# Nanobody design against small nuclear ribonucleoprotein G

The nanobody covered a surface of small nuclear ribonucleoprotein G made mostly of β-strands, where exposed backbone ran between hydrophobic side chains and a few charged ones. All structures and binding outcomes here were predicted from modeled complexes, and none was measured.

Target sequence: MVSEPELKSYMDKKLSIQLNGSRKIIGILRGYDIFLNITLTDALEVDSKGEKMNIGATVIRGNSIVSIEALESI

Starting nanobody: QLQLVESGGGLVQAGGSLRLSCTASGFTYWMGWFRQGPGKEREFVASIFPGLEITNYADSVKGRFTISRDNAKNTLYLQMNSLKSEDTAVYYCAADSDSDVYIMSGLSGEDYWGKGTRVTVSS

Predicted structure:
């Protein structure tokens, strides 16, 4: 699980965010708070069946996040 | 169920201002304003996600409209300045508090709507 201090280093980087129910959101990190609520731009949602949808600017509730993976190397 | 009650609509001259209010009967995260003009489809106006200080506006209202929320009163506001005749519409308050993911320019899941408040901008 990525914590708030780790998120600071990933600002403006592409992340893969795993949600409950085998759902995934991929987007560019633009902000977060101490509850790990996260804002993304250019976000793409991948549902449990693997279908993809562009969802643009989004906010993800921190309590729904299972894991966060950086998709861009340093 | 969550109830949303809008108020503050009315008749105003072009260039004037109005402030719309929407009181929610329960807790909400995402709240926003939509509007439907005569013979038009409902369109997004502005939205807010409290706590992240994240707001979003339709291009047609940027710089003229300001969305805000009083969390203690569970009340959403839309300050509308420099009103134009094309702003004439029924304005609807909307909310979504049961989603994991909130789309800032629209609704992403279960949604609640008020009955609307009419704004008429005369030239």
């Amino acid at each position: 699980m990525v914590s708030e201090p780790e998120l600071k280093s990933y600002m403006d980087k592409k992340l893969s965010i795993q949600l409950n129910g085998s759902r995934k959101i991929i987007g560019i990190l633009r902000g977060y708070d101490i509850f790990l609520n996260i804002t993304l731009t250019d976000a793409l949602e991948v549902d449990s069946k693997g279908e993809k949808m562009n969802i643009g600017a989004t906010v993800i509730r921190g309590n729904s996040i299972v894991s966060i993976e950086a998709l861009e190397s340093i | 169920q969550l109830q949303l009650v809008e108020s503050g609509g009315g008749l105003v001259q072009a260039g004037g201002s109005l402030r719309l209010s929407c009181t929610a009967s329960g807790f909400t995260y995402w709240m926003g304003w939509f509007r439907q003009g005569p013979g038009k489809e409902r369109e997004f106006v502005a939205s807010i996600f409290p706590g992240l200080e994240i707001t979003n506006y339709a291009d047609s209202v940027k710089g003229r409209f300001t969305i805000s929320r009083d969390n203690a009163k569970n009340t959403l506001y839309l300050q509308m300045n420099s009103l134009k005749s094309e702003d004439t519409a029924v304005y609807y308050c909307a909310a979504d508090s049961d989603s994991d993911v909130y789309i800032m320019s629209g609704l992403s899941g279960e949604d609640y709507w008020g009955k609307g408040t009419r704004v008429t901008v005369s030239s």

Numbering is sequential along each chain and follows no antibody scheme.

In the nanobody's CDR3 loop, Asp100, Tyr102 and Met104 made backbone-to-backbone hydrogen bonds with target Arg61, Val59 and Ala57, respectively, much like an added strand. Between them, binder Val101 rested on target Ile25 and Thr58, and binder Ile103 on target Ile55. Binder Phe49 and Leu52 both met target Val59. Each candidate was made from the best design so far, the template, and compared with it.

## 1. Ser99Gly and Asp100Glu

The Ser99Gly, Asp100Glu variant was predicted to bind less avidly than the template. Binder Ser99 had only grazed target Arg61, while Asp100 had formed a salt bridge with target Arg23 and a hydrogen bond with target Ser64. The candidate could not be placed reliably, so its contacts were unknown and neither mutation could be blamed alone. Both were dropped.

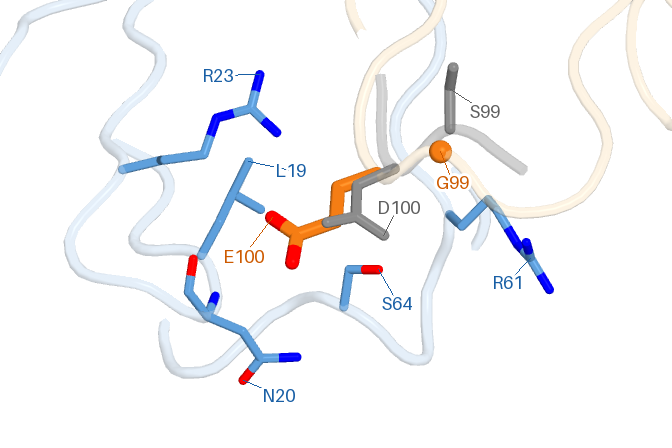
Asp100Glu and Ser99Gly near target Arg23, Arg61 and Ser64, with old side chains in gray, new ones in orange and target residues in blue. The close-ups each come from a single predicted structure, whose polar contacts are dashed; the discussion ignores those that don't recur across predictions.

## 2. Tyr29Arg, Gly51Ser and Ser97Asn

The binder bearing Tyr29Arg, Gly51Ser and Ser97Asn was predicted to engage the target far more tightly than the template did. Binder Tyr29 had hydrogen-bonded to target Arg61; Arg29 still lay against that residue, but lost the bond and brought two positive charges together. Binder positions 51 and 97 had no lasting target contact before or after, and Val101 lost touch with target Thr58. These contacts did not explain the gain. All three mutations entered the template.

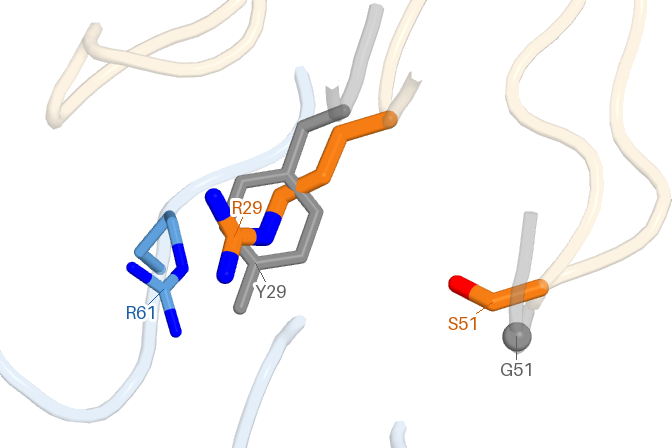
Tyr29Arg and Gly51Ser, shown with target Arg61.

## 3. Ile103Val and Gly109Pro

Ile103Val and Gly109Pro left the nanobody a weaker predicted binder, and neither was kept. Binder residue 103 still leaned on target Ile55, and residue 109 had no steady target contact in either form. The smaller valine may have buried less surface, or proline may have strained the loop.

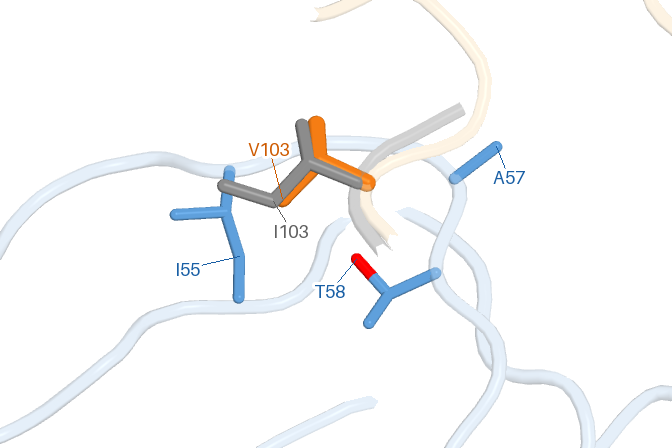
Ile103Val beside target Ile55, Ala57 and Thr58.

## 4. Pro50Val and Ile54Ser

The Pro50Val, Ile54Ser variant was expected to bind more avidly than the template, and replaced it. Binder Ile54 had rested against target Thr39, whereas Ser54 hydrogen-bonded to it, plausibly a better match for a polar residue.

Binder position 50 had no steady target contact before or after, but Phe49 now reached target Asn37, Ser51 hydrogen-bonded to target Asp33, and Met104 picked up target Thr58. Removing proline may have let its neighbors settle, though neither mutation was tested alone.

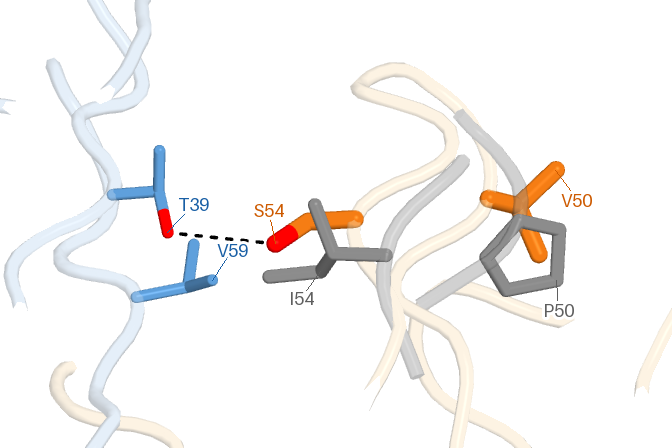
Ile54Ser and Pro50Val, shown with target Thr39 and Val59.

## 5. Ser54Asp and Asp100Asn

With Ser54Asp and Asp100Asn, the binder was computed to engage the target far less tightly than the template, which was retained. No dependable pose emerged. Neutral asparagine could not reproduce the salt bridge from binder Asp100 to target Arg23, and aspartate put a charge where binder Ser54 had bonded to target Thr39. Either change could have contributed.

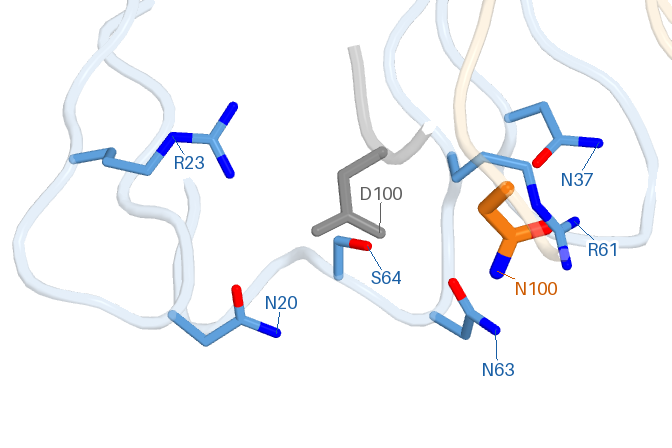
Asp100Asn laid onto the template's pose, near target Arg23, Arg61 and Ser64.

## 6. Leu52Tyr and Ile103Leu

Leu52Tyr and Ile103Leu made the nanobody a much weaker predicted binder, without a reliable pose, and were discarded. Binder Leu52 had nestled among target Tyr32, Asp33, Asn37 and Val59, a site perhaps too tight for an aromatic ring. Leucine at binder position 103 also reshaped the side chain that had met target Ile55.

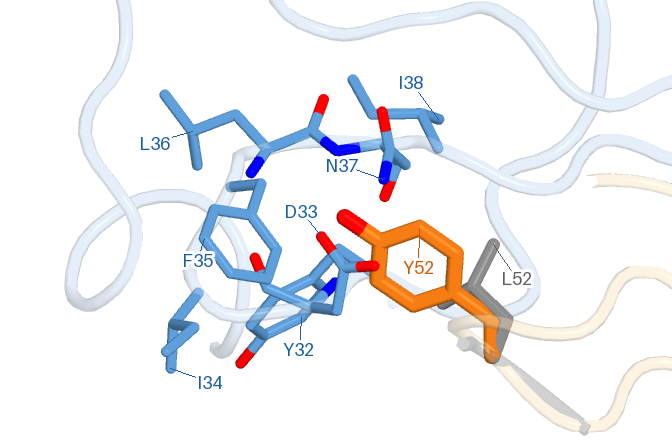
Leu52Tyr superimposed on the template's pose, among target Tyr32, Asp33, Phe35 and Asn37.

## 7. Ser51Leu and Ile103Leu

The Ser51Leu, Ile103Leu variant was predicted to bind far less avidly than the template and was set aside. Its placement was uncertain, but leucine lacked the hydroxyl that binder Ser51 could offer target Asp33. Ile103Leu, opposite target Ile55, had now appeared in two large losses, each time with another plausible cause.

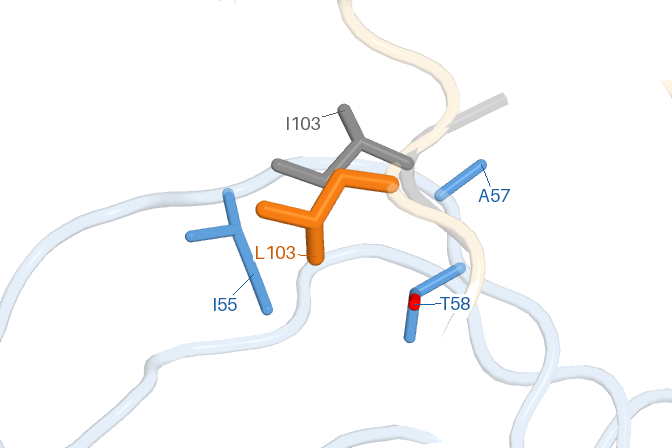
Ile103Leu next to target Ile55, Ala57 and Thr58.

## 8. Ser51Asn, Ser54Thr and Tyr102Asp

The binder bearing Ser51Asn, Ser54Thr and Tyr102Asp was expected to hold the target far less tightly than the template, which stayed. No trustworthy pose was found. The two binder serines had bonded to target Asp33 and Thr39, and Tyr102 had lain against target Arg61. Aspartate might have attracted that arginine, but losing the ring or enlarging the serines may have cost more.

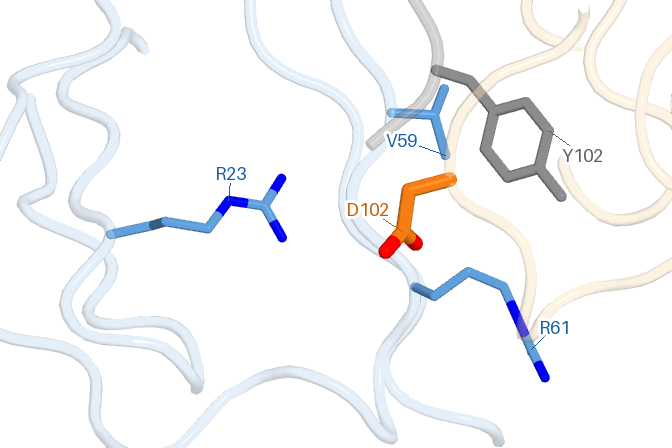
Tyr102Asp laid onto the template's pose, with target Arg23, Val59 and Arg61.

## 9. Leu52Ile and Met104Asp

Leu52Ile and Met104Asp left a far weaker predicted binder, with no settled pose, and were not kept. Binder Met104 had covered target Ala57, Thr58 and Val59, a largely nonpolar patch probably ill suited to a carboxylate. At binder position 52, isoleucine's different branching may have disturbed the fit around target Asn37 and Val59.

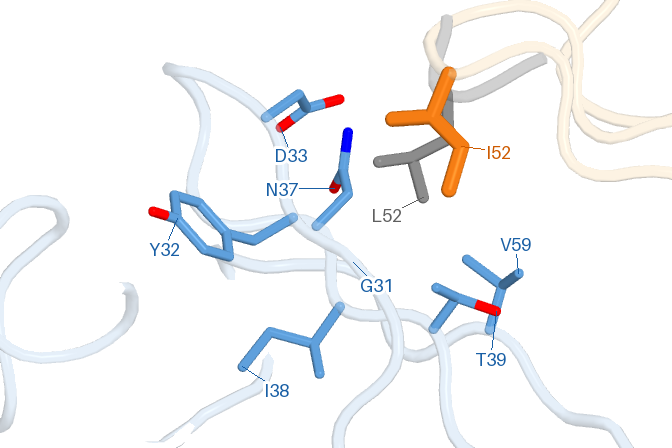
Leu52Ile placed on the template's pose, near target Tyr32, Asp33, Asn37 and Val59.

## 10. Ser54Asn, Tyr102Ile and Ser105Arg

The Ser54Asn, Tyr102Ile, Ser105Arg variant was computed to bind less avidly than the template and went no further. Binder Asn54 kept a hydrogen bond to target Thr39, and Arg105, like the serine, only brushed target Ala57. Binder Ile102 preserved the backbone bond to target Val59, but its packing moved from target Arg61 to Val59. Losing the ring against arginine was a plausible cause, though not an isolated one.

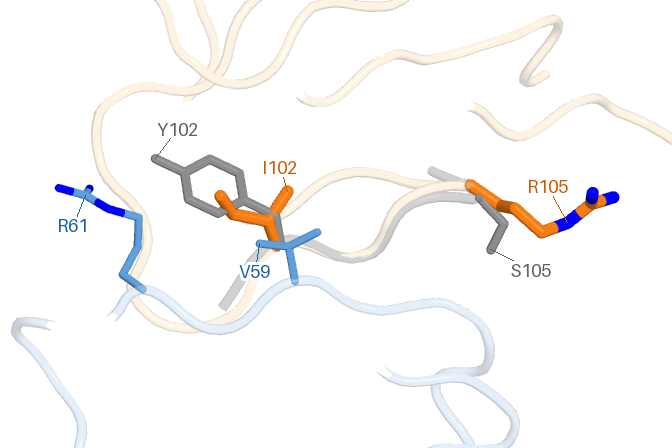
Tyr102Ile and Ser105Arg, shown with target Val59 and Arg61.

## 11. Arg29Trp, Ser54Gln and Val101Leu

Carrying Arg29Trp, Ser54Gln and Val101Leu, the binder was predicted to engage the target less tightly than the template, which remained in place. Binder Trp29 removed the like-charge pairing and touched target Phe35 and Arg61. Binder Leu101 reached beyond target Ile25 to Ile55, Thr58 and Ile60.

However, binder Gln54 lay against target Thr39 and Val59 without serine's hydrogen bond, and Met104 lost target Thr58. The added packing apparently did not make up for what was disturbed.

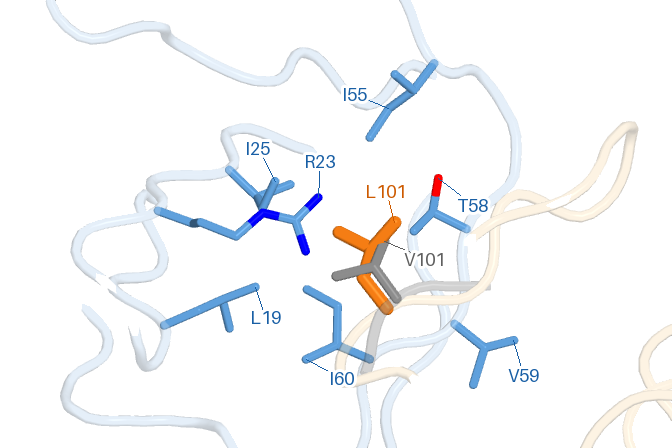
Val101Leu among target Ile25, Ile55, Thr58 and Ile60.

## 12. Leu52Phe, Ser99Leu and Val101Tyr

Leu52Phe, Ser99Leu and Val101Tyr produced a much weaker predicted binder and were dropped. All three enlarged a side chain. Rings may have crowded binder Leu52's niche by target Asn37 or Val101's place on target Ile25, while Ser99 had scarcely met target Arg61. Without a reliable pose, crowding remained an inference.

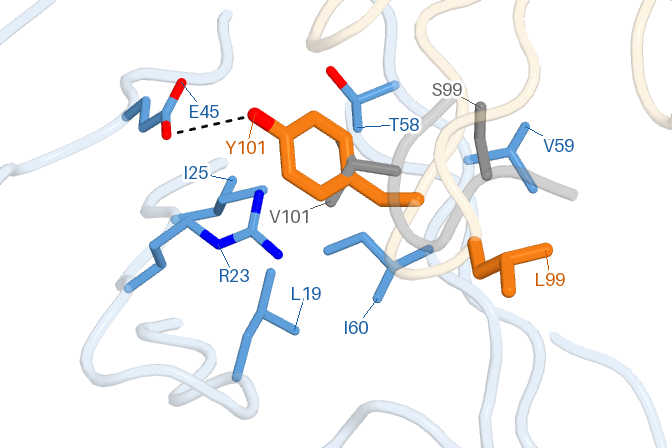
Val101Tyr and Ser99Leu, shown with target Arg23, Ile25, Thr58 and Ile60.

## 13. Arg29Gln, Phe49Met and Tyr102Gln

The Arg29Gln, Phe49Met, Tyr102Gln variant was expected to bind far less avidly than the template and was discarded. Binder Arg29 and Tyr102 had both contacted target Arg61, and Phe49 had covered target Asn37 and Val59. Trading two rings for flexible chains may have loosened this packing, although the pose was too uncertain to tell.

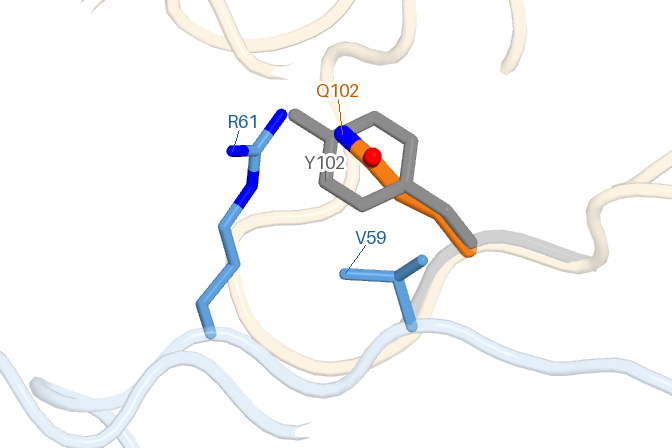
Tyr102Gln beside target Val59 and Arg61.

## 14. Met104Pro and Ser105Arg

The binder bearing Met104Pro and Ser105Arg was computed to engage the target far less tightly than the template did. It lacked a convincing pose and was not kept. Proline, having no backbone NH, probably disrupted binder Met104's pairing with target Ala57, besides removing a long hydrophobic side chain. Binder Ser105 had only skimmed Ala57, but a cost from arginine could not be excluded.

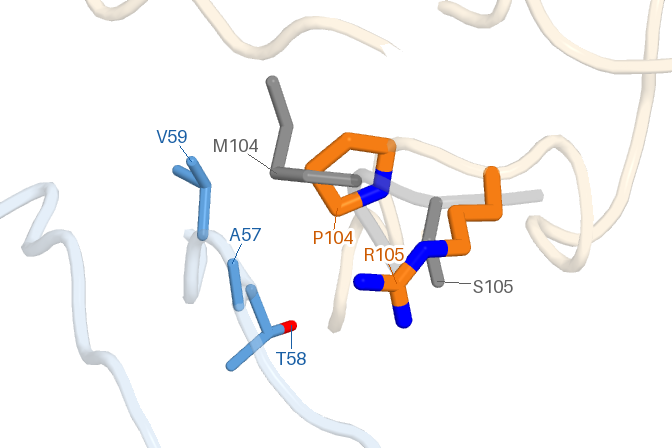
Met104Pro and Ser105Arg near target Ala57, Thr58 and Val59.

## 15. Arg29Trp, Phe49Ile and Ser99Trp

Arg29Trp, Phe49Ile and Ser99Trp left the nanobody a far weaker predicted binder, so the template stood. The complex could not be modeled with confidence. Two tryptophans may have overfilled the space around target Arg61, or isoleucine may have fallen short of binder Phe49's contacts with target Asn37 and Val59.

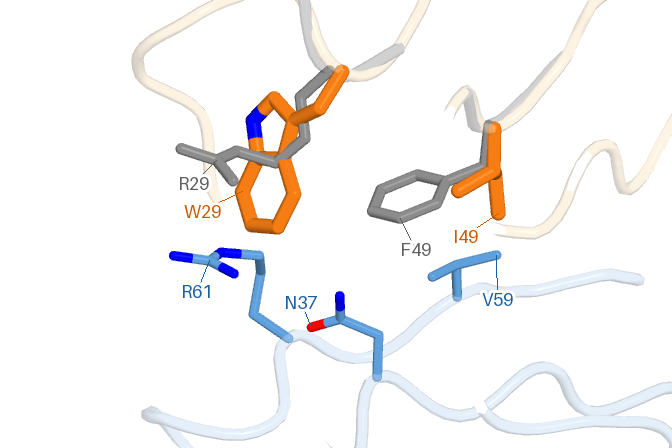
Arg29Trp and Phe49Ile laid onto the template's pose, with target Asn37, Val59 and Arg61.

## 16. Ser51Gly and Tyr102Leu

The Ser51Gly, Tyr102Leu variant was predicted to bind far less avidly than the template and was set aside, its pose unresolved. The binder lost both the serine that had bonded to target Asp33 and the ring that had met target Arg61, and either loss may have mattered.

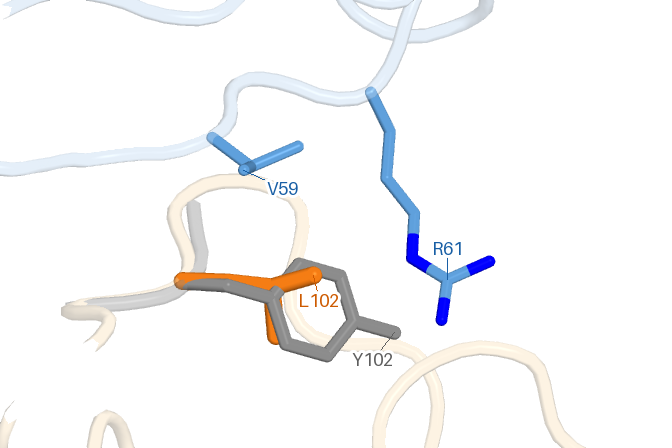
Tyr102Leu next to target Val59 and Arg61.

## 17. Asp100Glu and Asp111Ala

The binder bearing Asp100Glu and Asp111Ala was predicted to engage the target more tightly than the template did, and both mutations were kept. Binder Glu100 retained the backbone bond to target Arg61 and the packing against Ser64, but lost the Arg23 salt bridge and the Ser64 hydrogen bond. Binder position 111 had no stable target contact in either form, so the contacts left the gain unexplained. Asp100Glu had also been in the unsuccessful first candidate, suggesting that the accompanying mutation or the template mattered.

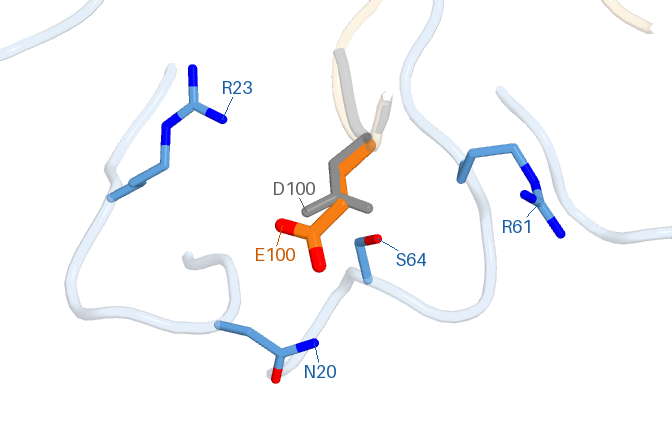
Asp100Glu near target Asn20, Arg23, Arg61 and Ser64.

## The final design and what the predictions favored

Candidate 17 was the best overall, a far stronger predicted binder than the start, with a confidently modeled interface. It carried Tyr29Arg, Pro50Val, Gly51Ser, Ile54Ser, Ser97Asn, Asp100Glu and Asp111Ala.

Final nanobody: QLQLVESGGGLVQAGGSLRLSCTASGFTRWMGWFRQGPGKEREFVASIFVSLESTNYADSVKGRFTISRDNAKNTLYLQMNSLKSEDTAVYYCAADNDSEVYIMSGLSGEAYWGKGTRVTVSS

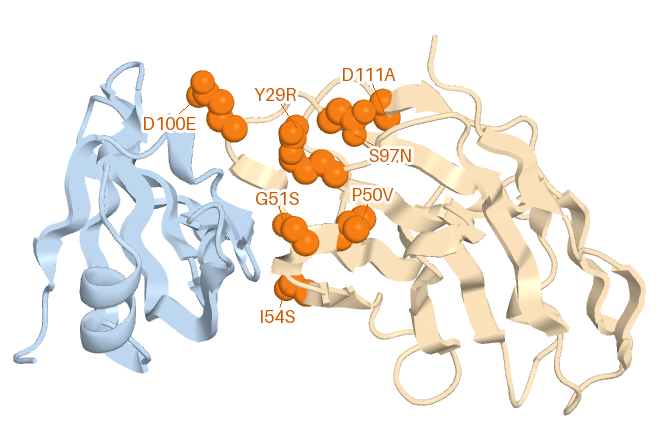
The final complex, with the target in pale blue, the binder in pale orange and side chains that differ from the start as orange spheres.

The predictions favored backbone pairing of binder positions 100, 102 and 104 with target Arg61, Val59 and Ala57. Along that binder segment they favored an acidic residue at 100, though its salt bridge was dispensable, a compact valine at 101 against target Arg23 and Ile25, tyrosine at 102 against target Arg61, isoleucine at 103 on target Ile55, and methionine at 104 across target Ala57 to Val59.

Elsewhere they favored binder Phe49 and Leu52 over target Asn37 and Val59, and a small polar Ser51 bonded to target Asp33. Serine was also preferred at binder position 54, although its bond to target Thr39 was not among the final contacts. Binder Arg29 was tolerated beside target Arg61 despite their like charges.

Because mutations always came in groups, the warnings remained inferences. The predictions argued against binders with rings at 52 or 101, bulk at 51 or 99, aspartate or proline at 104, or no aromatic side chain at 49 or 102.